User: The target is the thiosulfate sulfurtransferase GlpE from Alphaproteobacteria.

Target sequence: MNLLARIFGGKPADPDDWVEAADLAALLKSKTPPVIVDVRGPGEFSGPVGHIASARNIPLNQFPNHIAKLVAEPRALVLVCHSDRRSAAAAKMLRRAGRTKVAVLRGGMMGWRT

Starting binder sequence: SHADEIERLIDLLERAVDRSPASRKEKRKRKRALRRVRRQLRRARRGEIDIIDVAFALLMAAAMILPEPEVDEIADLIDEIFDASQ

Predicted complex (target, then binder):
């Protein structure tokens, strides 16, 4: 089964499109890796927990300035924060703006490092 | 109501800003952000905008003010509001 189709398949708008850390690691090694957006603050992004190497930091308080560009992004999109609460809220913002296919890293960076 | 809960959280954030060690300039910036959220709350109470959009605005203001664990609690409120608005 295509992992992207399982995660991002044609389901109705549902903010519960989750990806597990192991699945995201596999997607990052694939031919069509997703765009990773880390919504943590800049200090967290550069902080001791680290960040996913390919991630783009778009802090949540700046997120509205980027919504149009993210809605138009043709690649698969995964949101990340420290846990997954802020990322889930950001996914809801994108869905309301017209992007129904967006996933959240379950467990965030806490789950990624372990 | 969700509007009443959001108002209580705005009040809590205003007090958190007042007690914080942040600079006067940063405190003014944070208070301006909270005043904008309060204006949006009044519009939502009049039915001019959706309460969920006020909740998003609250979350973004909170991210400027609070440590991450406390911001996560406000994000959970958004989930509750979003699910109830379904």
């Amino acid at each position: 089964m295509n992992l992207l189709a399982r995660i991002f398949g044609g389901k109705p708008a549902d903010p519960d499109d989750w990806v597990e850390a192991a699945d995201l690691a596999a997607l990052l090694k694939s031919k069509t890796p997703p765009v990773i957006v880390d919504v943590r603050g800049p200090g967290e992004f550069s902080g001791p927990v680290g960040h996913i190497a390919s991630a783009r930091n778009i802090p949540l308080n700046q997120f509205p300035n980027h919504i149009a560009k993210l809605v138009a992004e043709p690649r698969a999109l995964v949101l990340v924060c420290h846990s997954d609460r802020r990322s889930a809220a950001a996914a809801k913002m994108l869905r309301r703006a017209g992007r129904t296919k967006v996933a959240v890293l379950r467990g965030g960076m806490m789950g990624w490092r372990t | 109501s969700h509007a009443d809960e959001i108002e209580r959280l705005i009040d809590l954030l205003e007090r958190a800003v007042d007690r914080s060690p942040a600079s006067r300039k940063e405190k003014r910036k944070r208070k301006r952000a909270l005043r904008r959220v309060r204006r949006q709350l009044r519009r939502a109470r009049r039915g001019e905008i959706d309460i969920i959009d006020v909740a998003f605005a609250l979350l973004m203001a909170a991210a400027m003010i609070l440590p991450e664990p406390e911001v996560d609690e406000i994000a959970d409120l958004i989930d509750e509001i979003f699910d109830a608005s379904q």

Model: All structures and binding effects here are computed, not measured.

User: In the binder, Asp53 on helix 3 forms a salt bridge with target Arg96, and Phe82 on helix 4 rests against target Lys92. Is complex formation favoured or disfavoured by D53N with F82L?

Model: Disfavoured, the prediction says. Leu82 still meets Lys92, but Asn53 has no stable partner, and binder Asp72 loses its salt bridge to target Arg86. The lost charge pairing may be the cost, and the starting design remains the template.

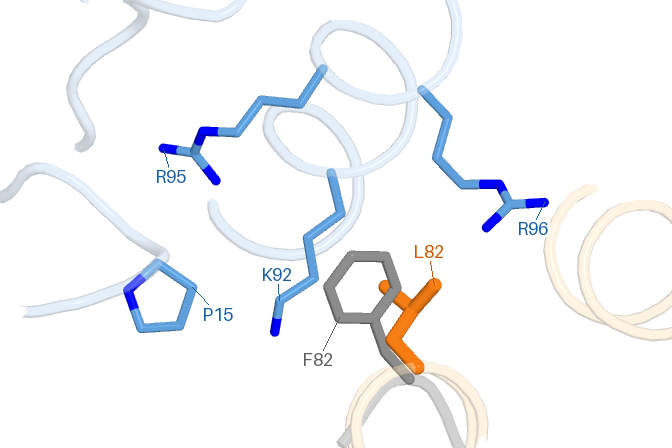
F82L near target Lys92 and Arg96, with old side chains gray, new ones orange and target residues blue. The close-ups each come from a single predicted structure, whose polar contacts are dashed; the text counts only contacts that most of the models share.

User: Binder Phe56 on helix 3 lies against target Lys92 and Met93. Does F56W, together with F82D, weaken or strengthen the grip?

Model: It weakens the predicted grip greatly, leaving no reliable binding arrangement. Tryptophan may be too bulky, or aspartate may be a poor substitute for a ring lying along the hydrocarbon stem of Lys92.

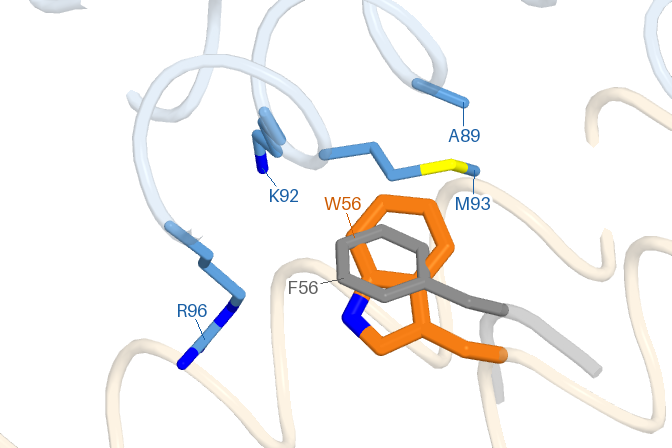
F56W among target Ala89, Lys92, Met93 and Arg96.

User: Binder Leu59 contacts target Leu60, and binder Ile78 grazes target Ala89. Could L59Y, I78L and F82L boost affinity?

Model: No, predicted binding falls sharply, and the binder has no dependable placement. Tyrosine might crowd a snug leucine pairing, though the other mutations could contribute.

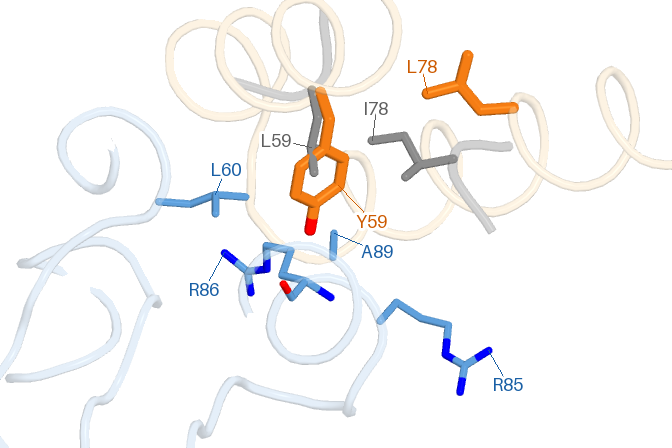
L59Y and I78L overlaid on the template's pose, near target Leu60 and Ala89.

User: Binder Met60 touches target Asn61 and Pro64. On helix 4, Glu68 meets target His82 and pairs with Arg86 but sits near the like-charged Glu44, while binder Asp72 engages target Ser83, Arg85 and Arg86. Do M60E, E68I and D72N undermine the template?

Model: Yes, severely in the prediction, which finds no convincing complex. Both acidic partners of Arg86 vanish while a charge replaces a greasy methionine, and either could matter.

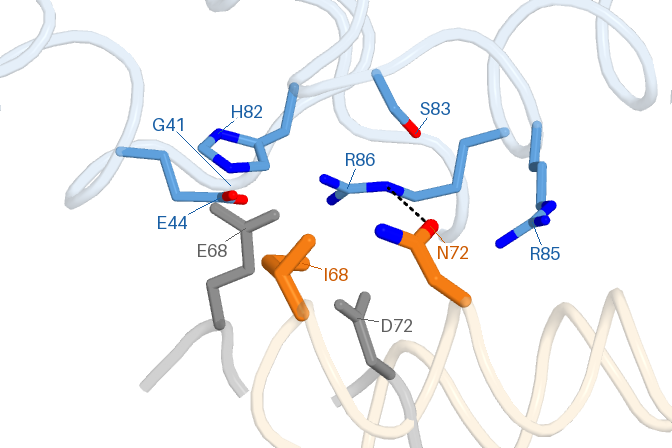
E68I and D72N near target Glu44, Ser83, Arg85 and Arg86.

User: Binder Asp53 pairs with target Arg96, Val71 leans on target Arg86, and Asp79 bridges target Arg85 and Lys92. Should a variant with D53S, V71E and D79N bind worse than the template?

Model: Yes, it is expected to bind far worse, with no trustworthy pose. It gives up salt bridges and puts a charge at a nonpolar contact, so no single mutation can be blamed.

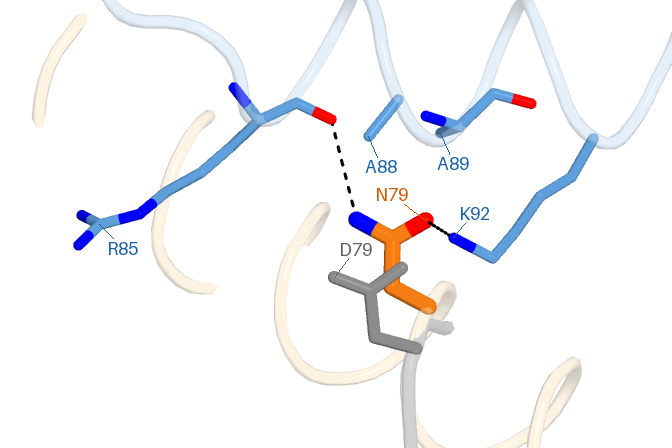
D79N beside target Arg85, Ala88, Ala89 and Lys92.

User: Binder Pro67, in a loop, has no lasting target contact. Does P67S help or hurt when combined with F56A and E68Q, which alter the contacts with target Lys92, Met93 and Arg86?

Model: The set hurts predicted binding badly, and the placement becomes uncertain. Removing the Phe56 ring plausibly costs hydrophobic contact, and losing proline may loosen the loop.

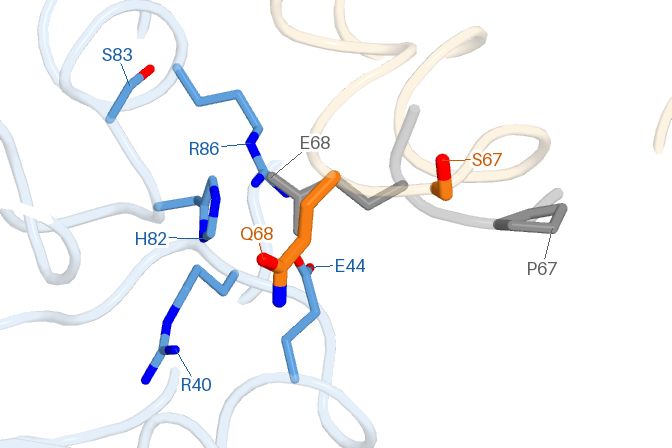
E68Q and P67S near target Glu44, His82 and Arg86.

User: Binder Glu68 sits by target Glu44 and Arg86, and Phe82 against target Lys92. Is the complex favoured or disfavoured by E68A with F82Y?

Model: Favoured in the prediction, so this becomes the template. Ala68 only brushes Glu44 and Arg86, Tyr82 keeps the Lys92 contact, and binder Met60 gains target Met93. Relieving repulsion from Glu44 may outweigh the lost salt bridge, though tyrosine could share the credit.

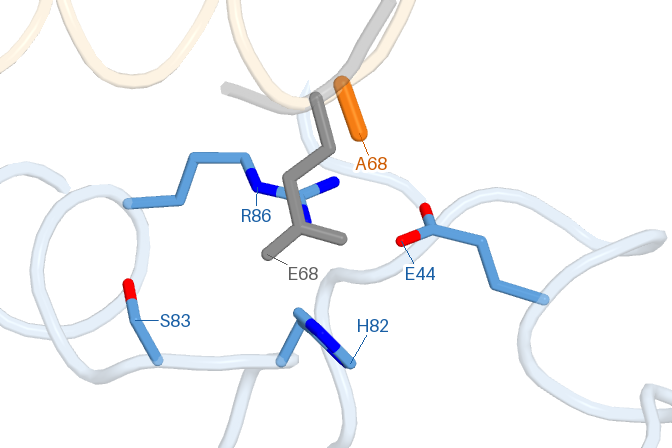
E68A near target Glu44, His82 and Arg86.

User: Binder Asp79 now pairs with target Lys92 alone, while Leu12 and Ser85 make no regular target contact. Do L12Y, D79N and S85N weaken or strengthen the grip?

Model: They strengthen the modelled grip and are carried forward. Asn79 hydrogen-bonds to Lys92 and the backbone of target Arg85 and Ala89, nestling against Ala88, Ala89 and Lys92. Binder Ala75 gains target Arg86, while Asp72 loses its hydrogen bond to target Ser83.

Tyr12 and Asn85 stay off the interface, so Asn79 is the likeliest contributor: an amide can donate hydrogen bonds, which a carboxylate cannot. Its earlier poor showing may reflect the accompanying mutations or the older template.

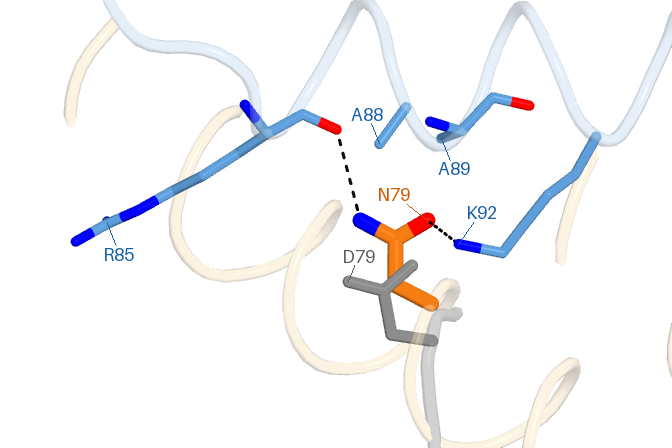
D79N among target Arg85, Ala88, Ala89 and Lys92.

User: Binder Phe56 now touches target Lys92, Met93 and Arg96. Could F56V boost affinity alongside N79D and Y82F, which restore the original residues by Lys92?

Model: No, computed binding drops steeply, with no credible docking. Valine offers less surface than phenylalanine, and aspartate cannot reproduce the amide's hydrogen bonding, so the losses may compound.

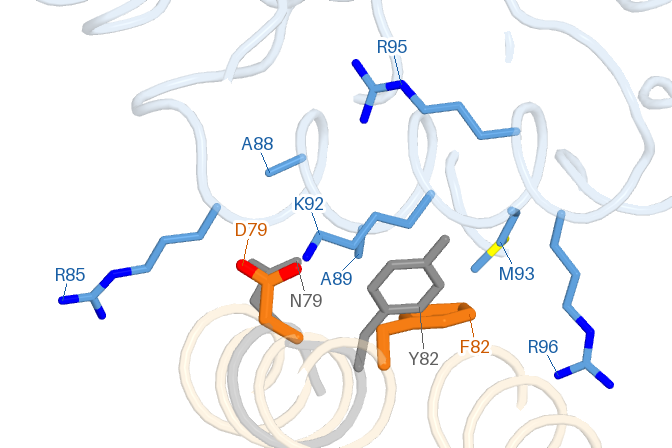
N79D and Y82F near target Arg85, Ala89 and Lys92.

User: Binder Asp50, in a loop, pairs with target Arg96. Val71 touches target Arg86, and Ala75 touches both Arg85 and Arg86. Do D50N, V71I and A75L undermine the template?

Model: Yes, heavily, as modelled. Asn50 touches Arg96 without a salt bridge, Ile71 disengages, and Leu75 still meets both arginines. Binder Asp72 trades its Arg86 salt bridge for a backbone hydrogen bond with Arg85, while Asp76 and Asn79 each lose some hold on Arg85. The larger side chains may be nudging helix 4 out of position.

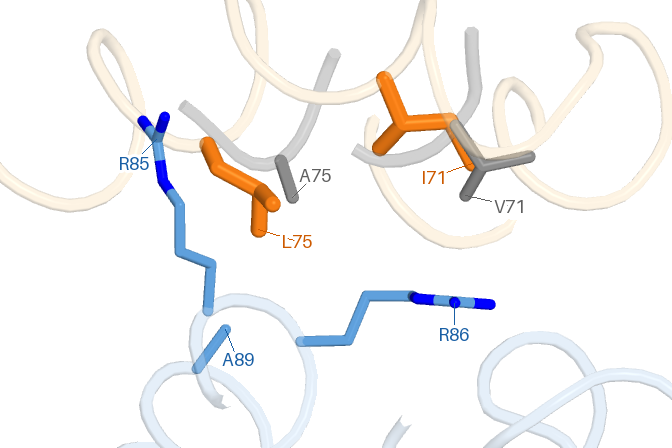
A75L and V71I against target Arg85, Arg86 and Ala89.

User: Binder Ala75 and Asp76 both meet target Arg85, the latter through a salt bridge, and Tyr82 meets target Lys92. Should A75E, D76L and Y82H bind worse than the template?

Model: Yes, far worse by prediction, with no settled pose. Glutamate may not fit where alanine sits, and leucine cannot balance the arginine's charge.

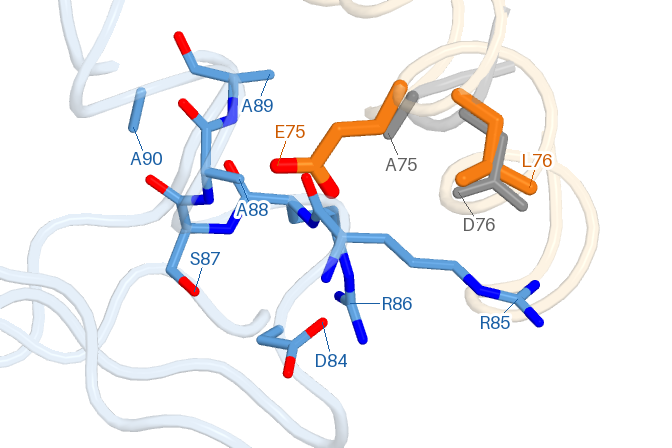
D76L and A75E overlaid on the template's pose, near target Arg85 and Arg86.

User: Binder Asp4 is off the interface, Phe56 spans target Lys92, Met93 and Arg96, and Met60 touches target Pro64 and Met93. Do D4E, F56A and M60E help or hurt?

Model: They hurt predicted binding greatly. Glu4 stays uninvolved, Ala56 keeps only Met93, and Glu60 keeps only Pro64. This suggests that the patch around Met93 needs sizeable nonpolar partners.

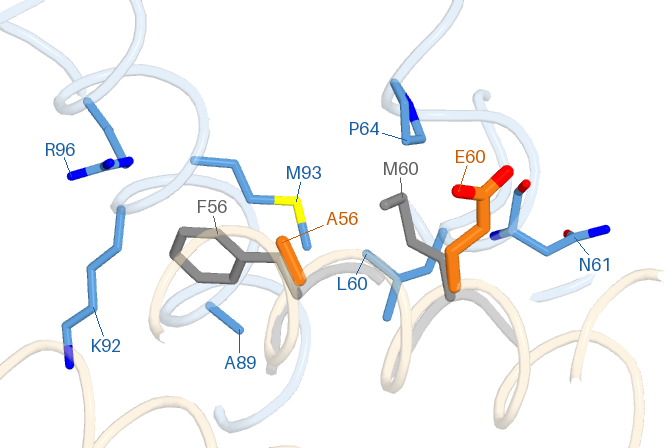
M60E and F56A near target Pro64, Lys92, Met93 and Arg96.

User: Binder Asp72 and Asp76 pair with target Arg86 and Arg85 respectively. Is complex formation favoured or disfavoured by D72H and D76H, plus F56W beside target Met93?

Model: Strongly disfavoured in the prediction, which cannot place the binder with confidence. Mostly neutral histidines are probably poor partners for arginine, and tryptophan again is not tested alone.

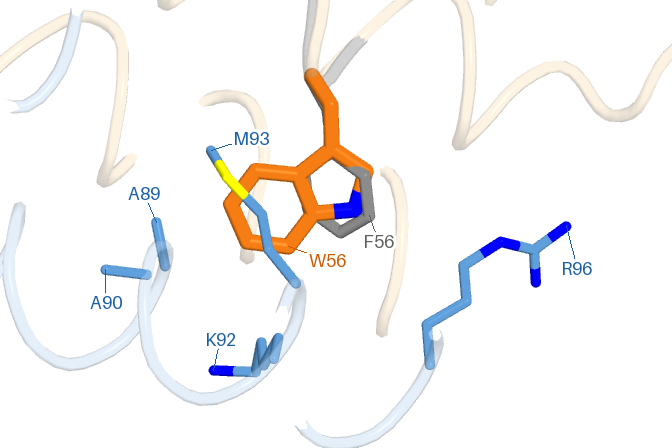
F56W overlaid on the template's pose, near target Lys92, Met93 and Arg96.

User: Binder Met60 lies on target Pro64 and Met93, Val71 lies on target Arg86, and Glu73 skims target Arg85. Do M60R, V71L and E73M weaken or strengthen the grip?

Model: They weaken the computed grip. Arg60 and Leu71 keep the same partners, and Met73 has none, so the contacts explain little. Adding positive charge and removing negative charge may be unhelpful against this basic surface.

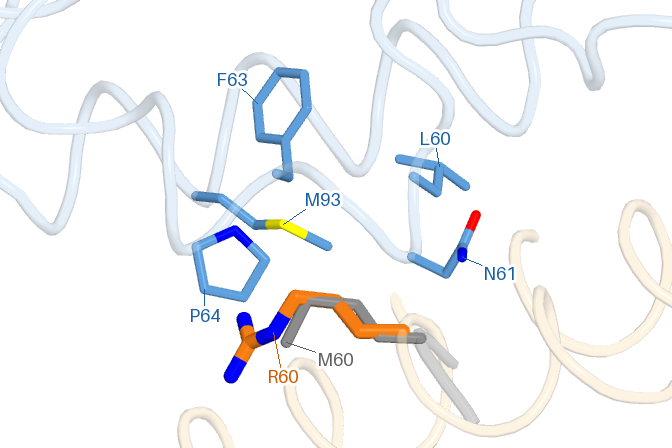
M60R near target Leu60, Pro64 and Met93.

User: Binder Asp53 and Phe56 both meet target Arg96, and Ala75 faces target Arg85 and Arg86. Could D53E, F56Y and A75L boost affinity?

Model: No, expected binding is much lower, and no reliable complex emerges. The first two mutations are conservative, but all three enlarge a side chain, perhaps beyond the space available.

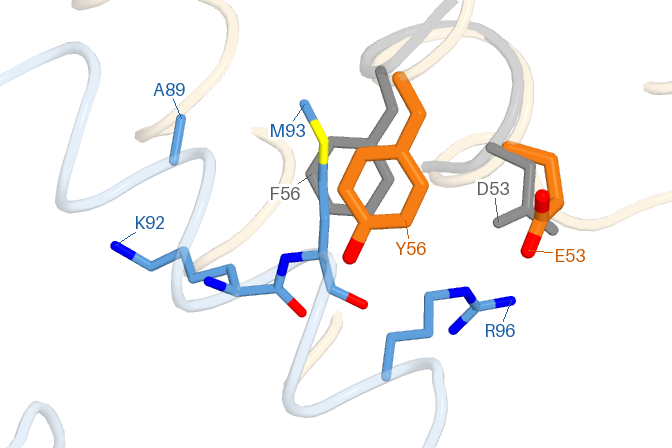
F56Y and D53E overlaid on the template's pose, near target Met93 and Arg96.

User: Binder His2 on helix 1, Arg30 on helix 2 and Glu80 on helix 4 have no persistent target contacts. Do H2Q, R30H and E80R undermine the template?

Model: No, they improve on its predicted binding, making this variant the template. None of the new residues engages the target, and binder Asp72 stops resting against target Arg85. The contacts do not explain the gain.

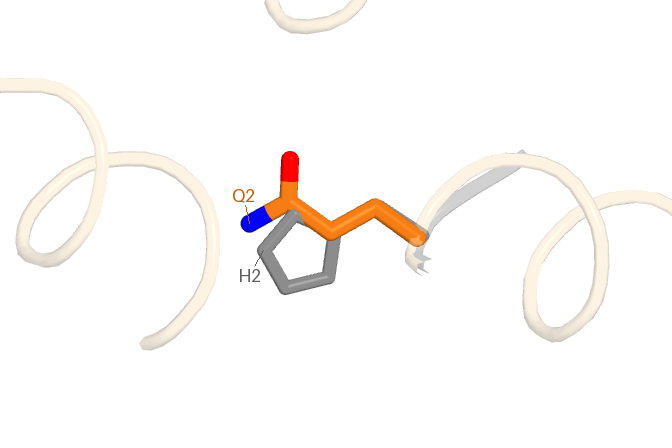
H2Q, with no target residue close enough to draw.

User: Binder Asp72 still pairs with target Arg86, and Tyr82 lies along target Lys92. Should D72Y with Y82K bind worse than the template?

Model: Yes, far worse in the model, with no clear binding mode. The variant removes a salt bridge and sets lysine beside lysine, both plausible penalties.

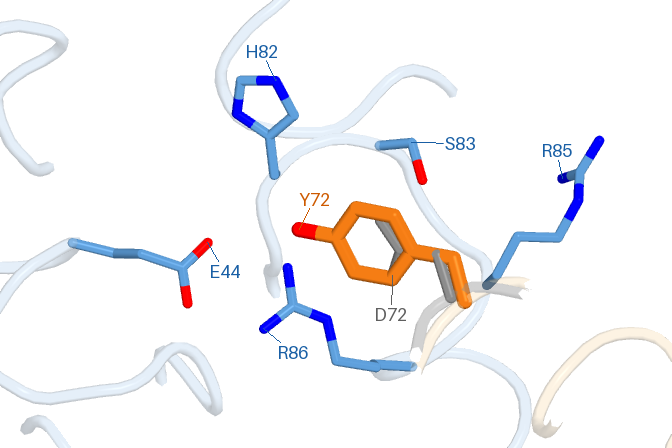
D72Y overlaid on the template's pose, near target Arg85 and Arg86.

User: Binder Ala68 brushes target Glu44 and Arg86, while binder Asp83 pairs with target Lys92 near the like-charged Asp16. Do A68T and D83E help or hurt?

Model: They hurt predicted binding. Thr68 makes the same faint contacts, and Glu83 keeps the salt bridge and the proximity to Asp16 while also leaning on Lys92. These contacts offer no clear reason for the decline.

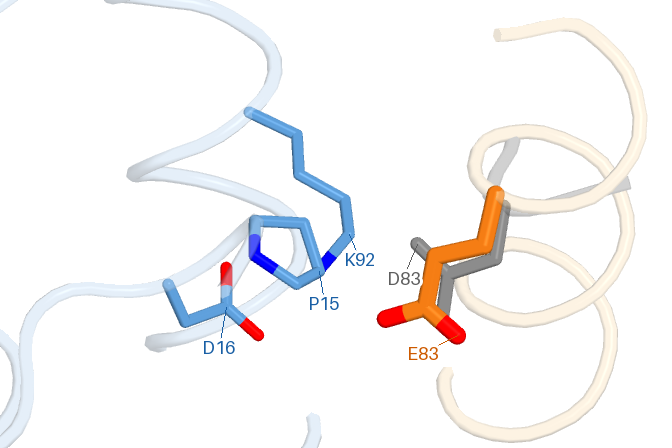
D83E near target Pro15, Asp16 and Lys92.

User: Binder Asp53 pairs with target Arg96, Asp76 pairs with target Arg85, and Asn79 hydrogen-bonds to the target backbone and Lys92. Is the complex favoured or disfavoured by D53Y, D76R and N79V?

Model: Strongly disfavoured by prediction, with no dependable pose. Arg76 would probably repel Arg85, tyrosine lacks the charge to pair with Arg96, and valine's side chain cannot hydrogen-bond.

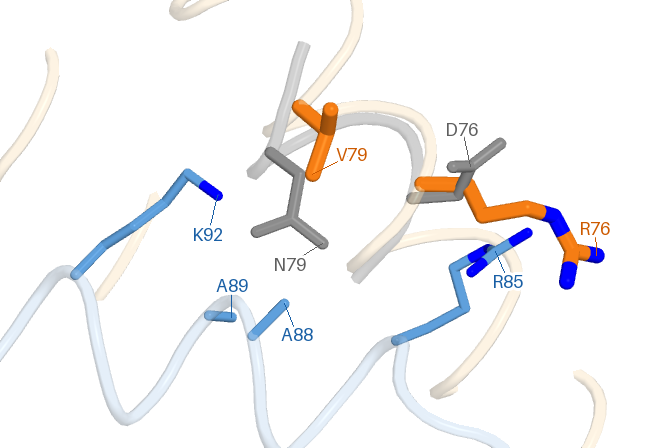
N79V and D76R overlaid on the template's pose, near target Arg85, Ala89 and Lys92.

User: Which design is best overall, and what does this target want from a binder?

Model: The best carries H2Q, L12Y, R30H, E68A, D79N, E80R, F82Y and S85N. It is predicted to bind far better than the starting design, through a confidently modelled interface.

Final binder sequence: SQADEIERLIDYLERAVDRSPASRKEKRKHKRALRRVRRQLRRARRGEIDIIDVAFALLMAAAMILPAPEVDEIADLINRIYDANQ

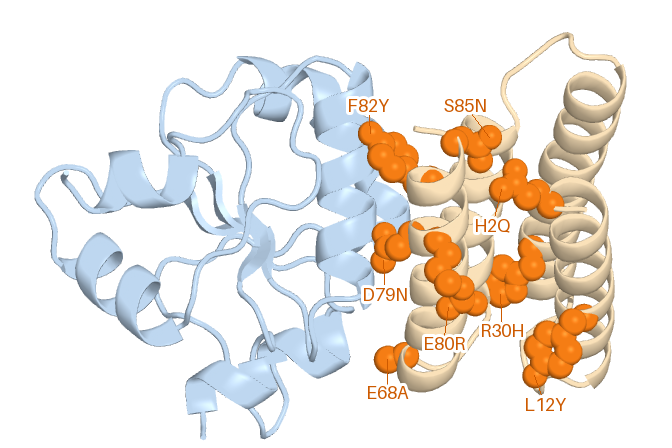
The final complex, with the target pale blue, the binder pale orange and side chains differing from the start as orange spheres.

The predictions favour a binder whose helices 3 and 4 combine acidic and hydrophobic contacts, although mutations always came in groups, so individual preferences are inferred. Binder Asp50 and Asp53 pair with target Arg96, Asp72 with Arg86, Asp76 with Arg85, and Asp83 with Lys92. Nonpolar Ile52, Phe56, Leu59, Met60 and Ala63 cover the target surface spanning Leu60, Pro64, Met93 and Arg96.

On helix 4, the predictions favour compact Val71 and Ala75 against the target's arginines, an amide at 79 to bond with the target backbone, and an aromatic ring such as Tyr82 along target Lys92. Small, neutral Ala68 appears to suit the spot near target Glu44.

They argue against removing the aspartates that face arginines, resizing Phe56, putting a charge at 60, enlarging 71 or 75, and placing positive side chains directly opposite target Arg85 or Lys92.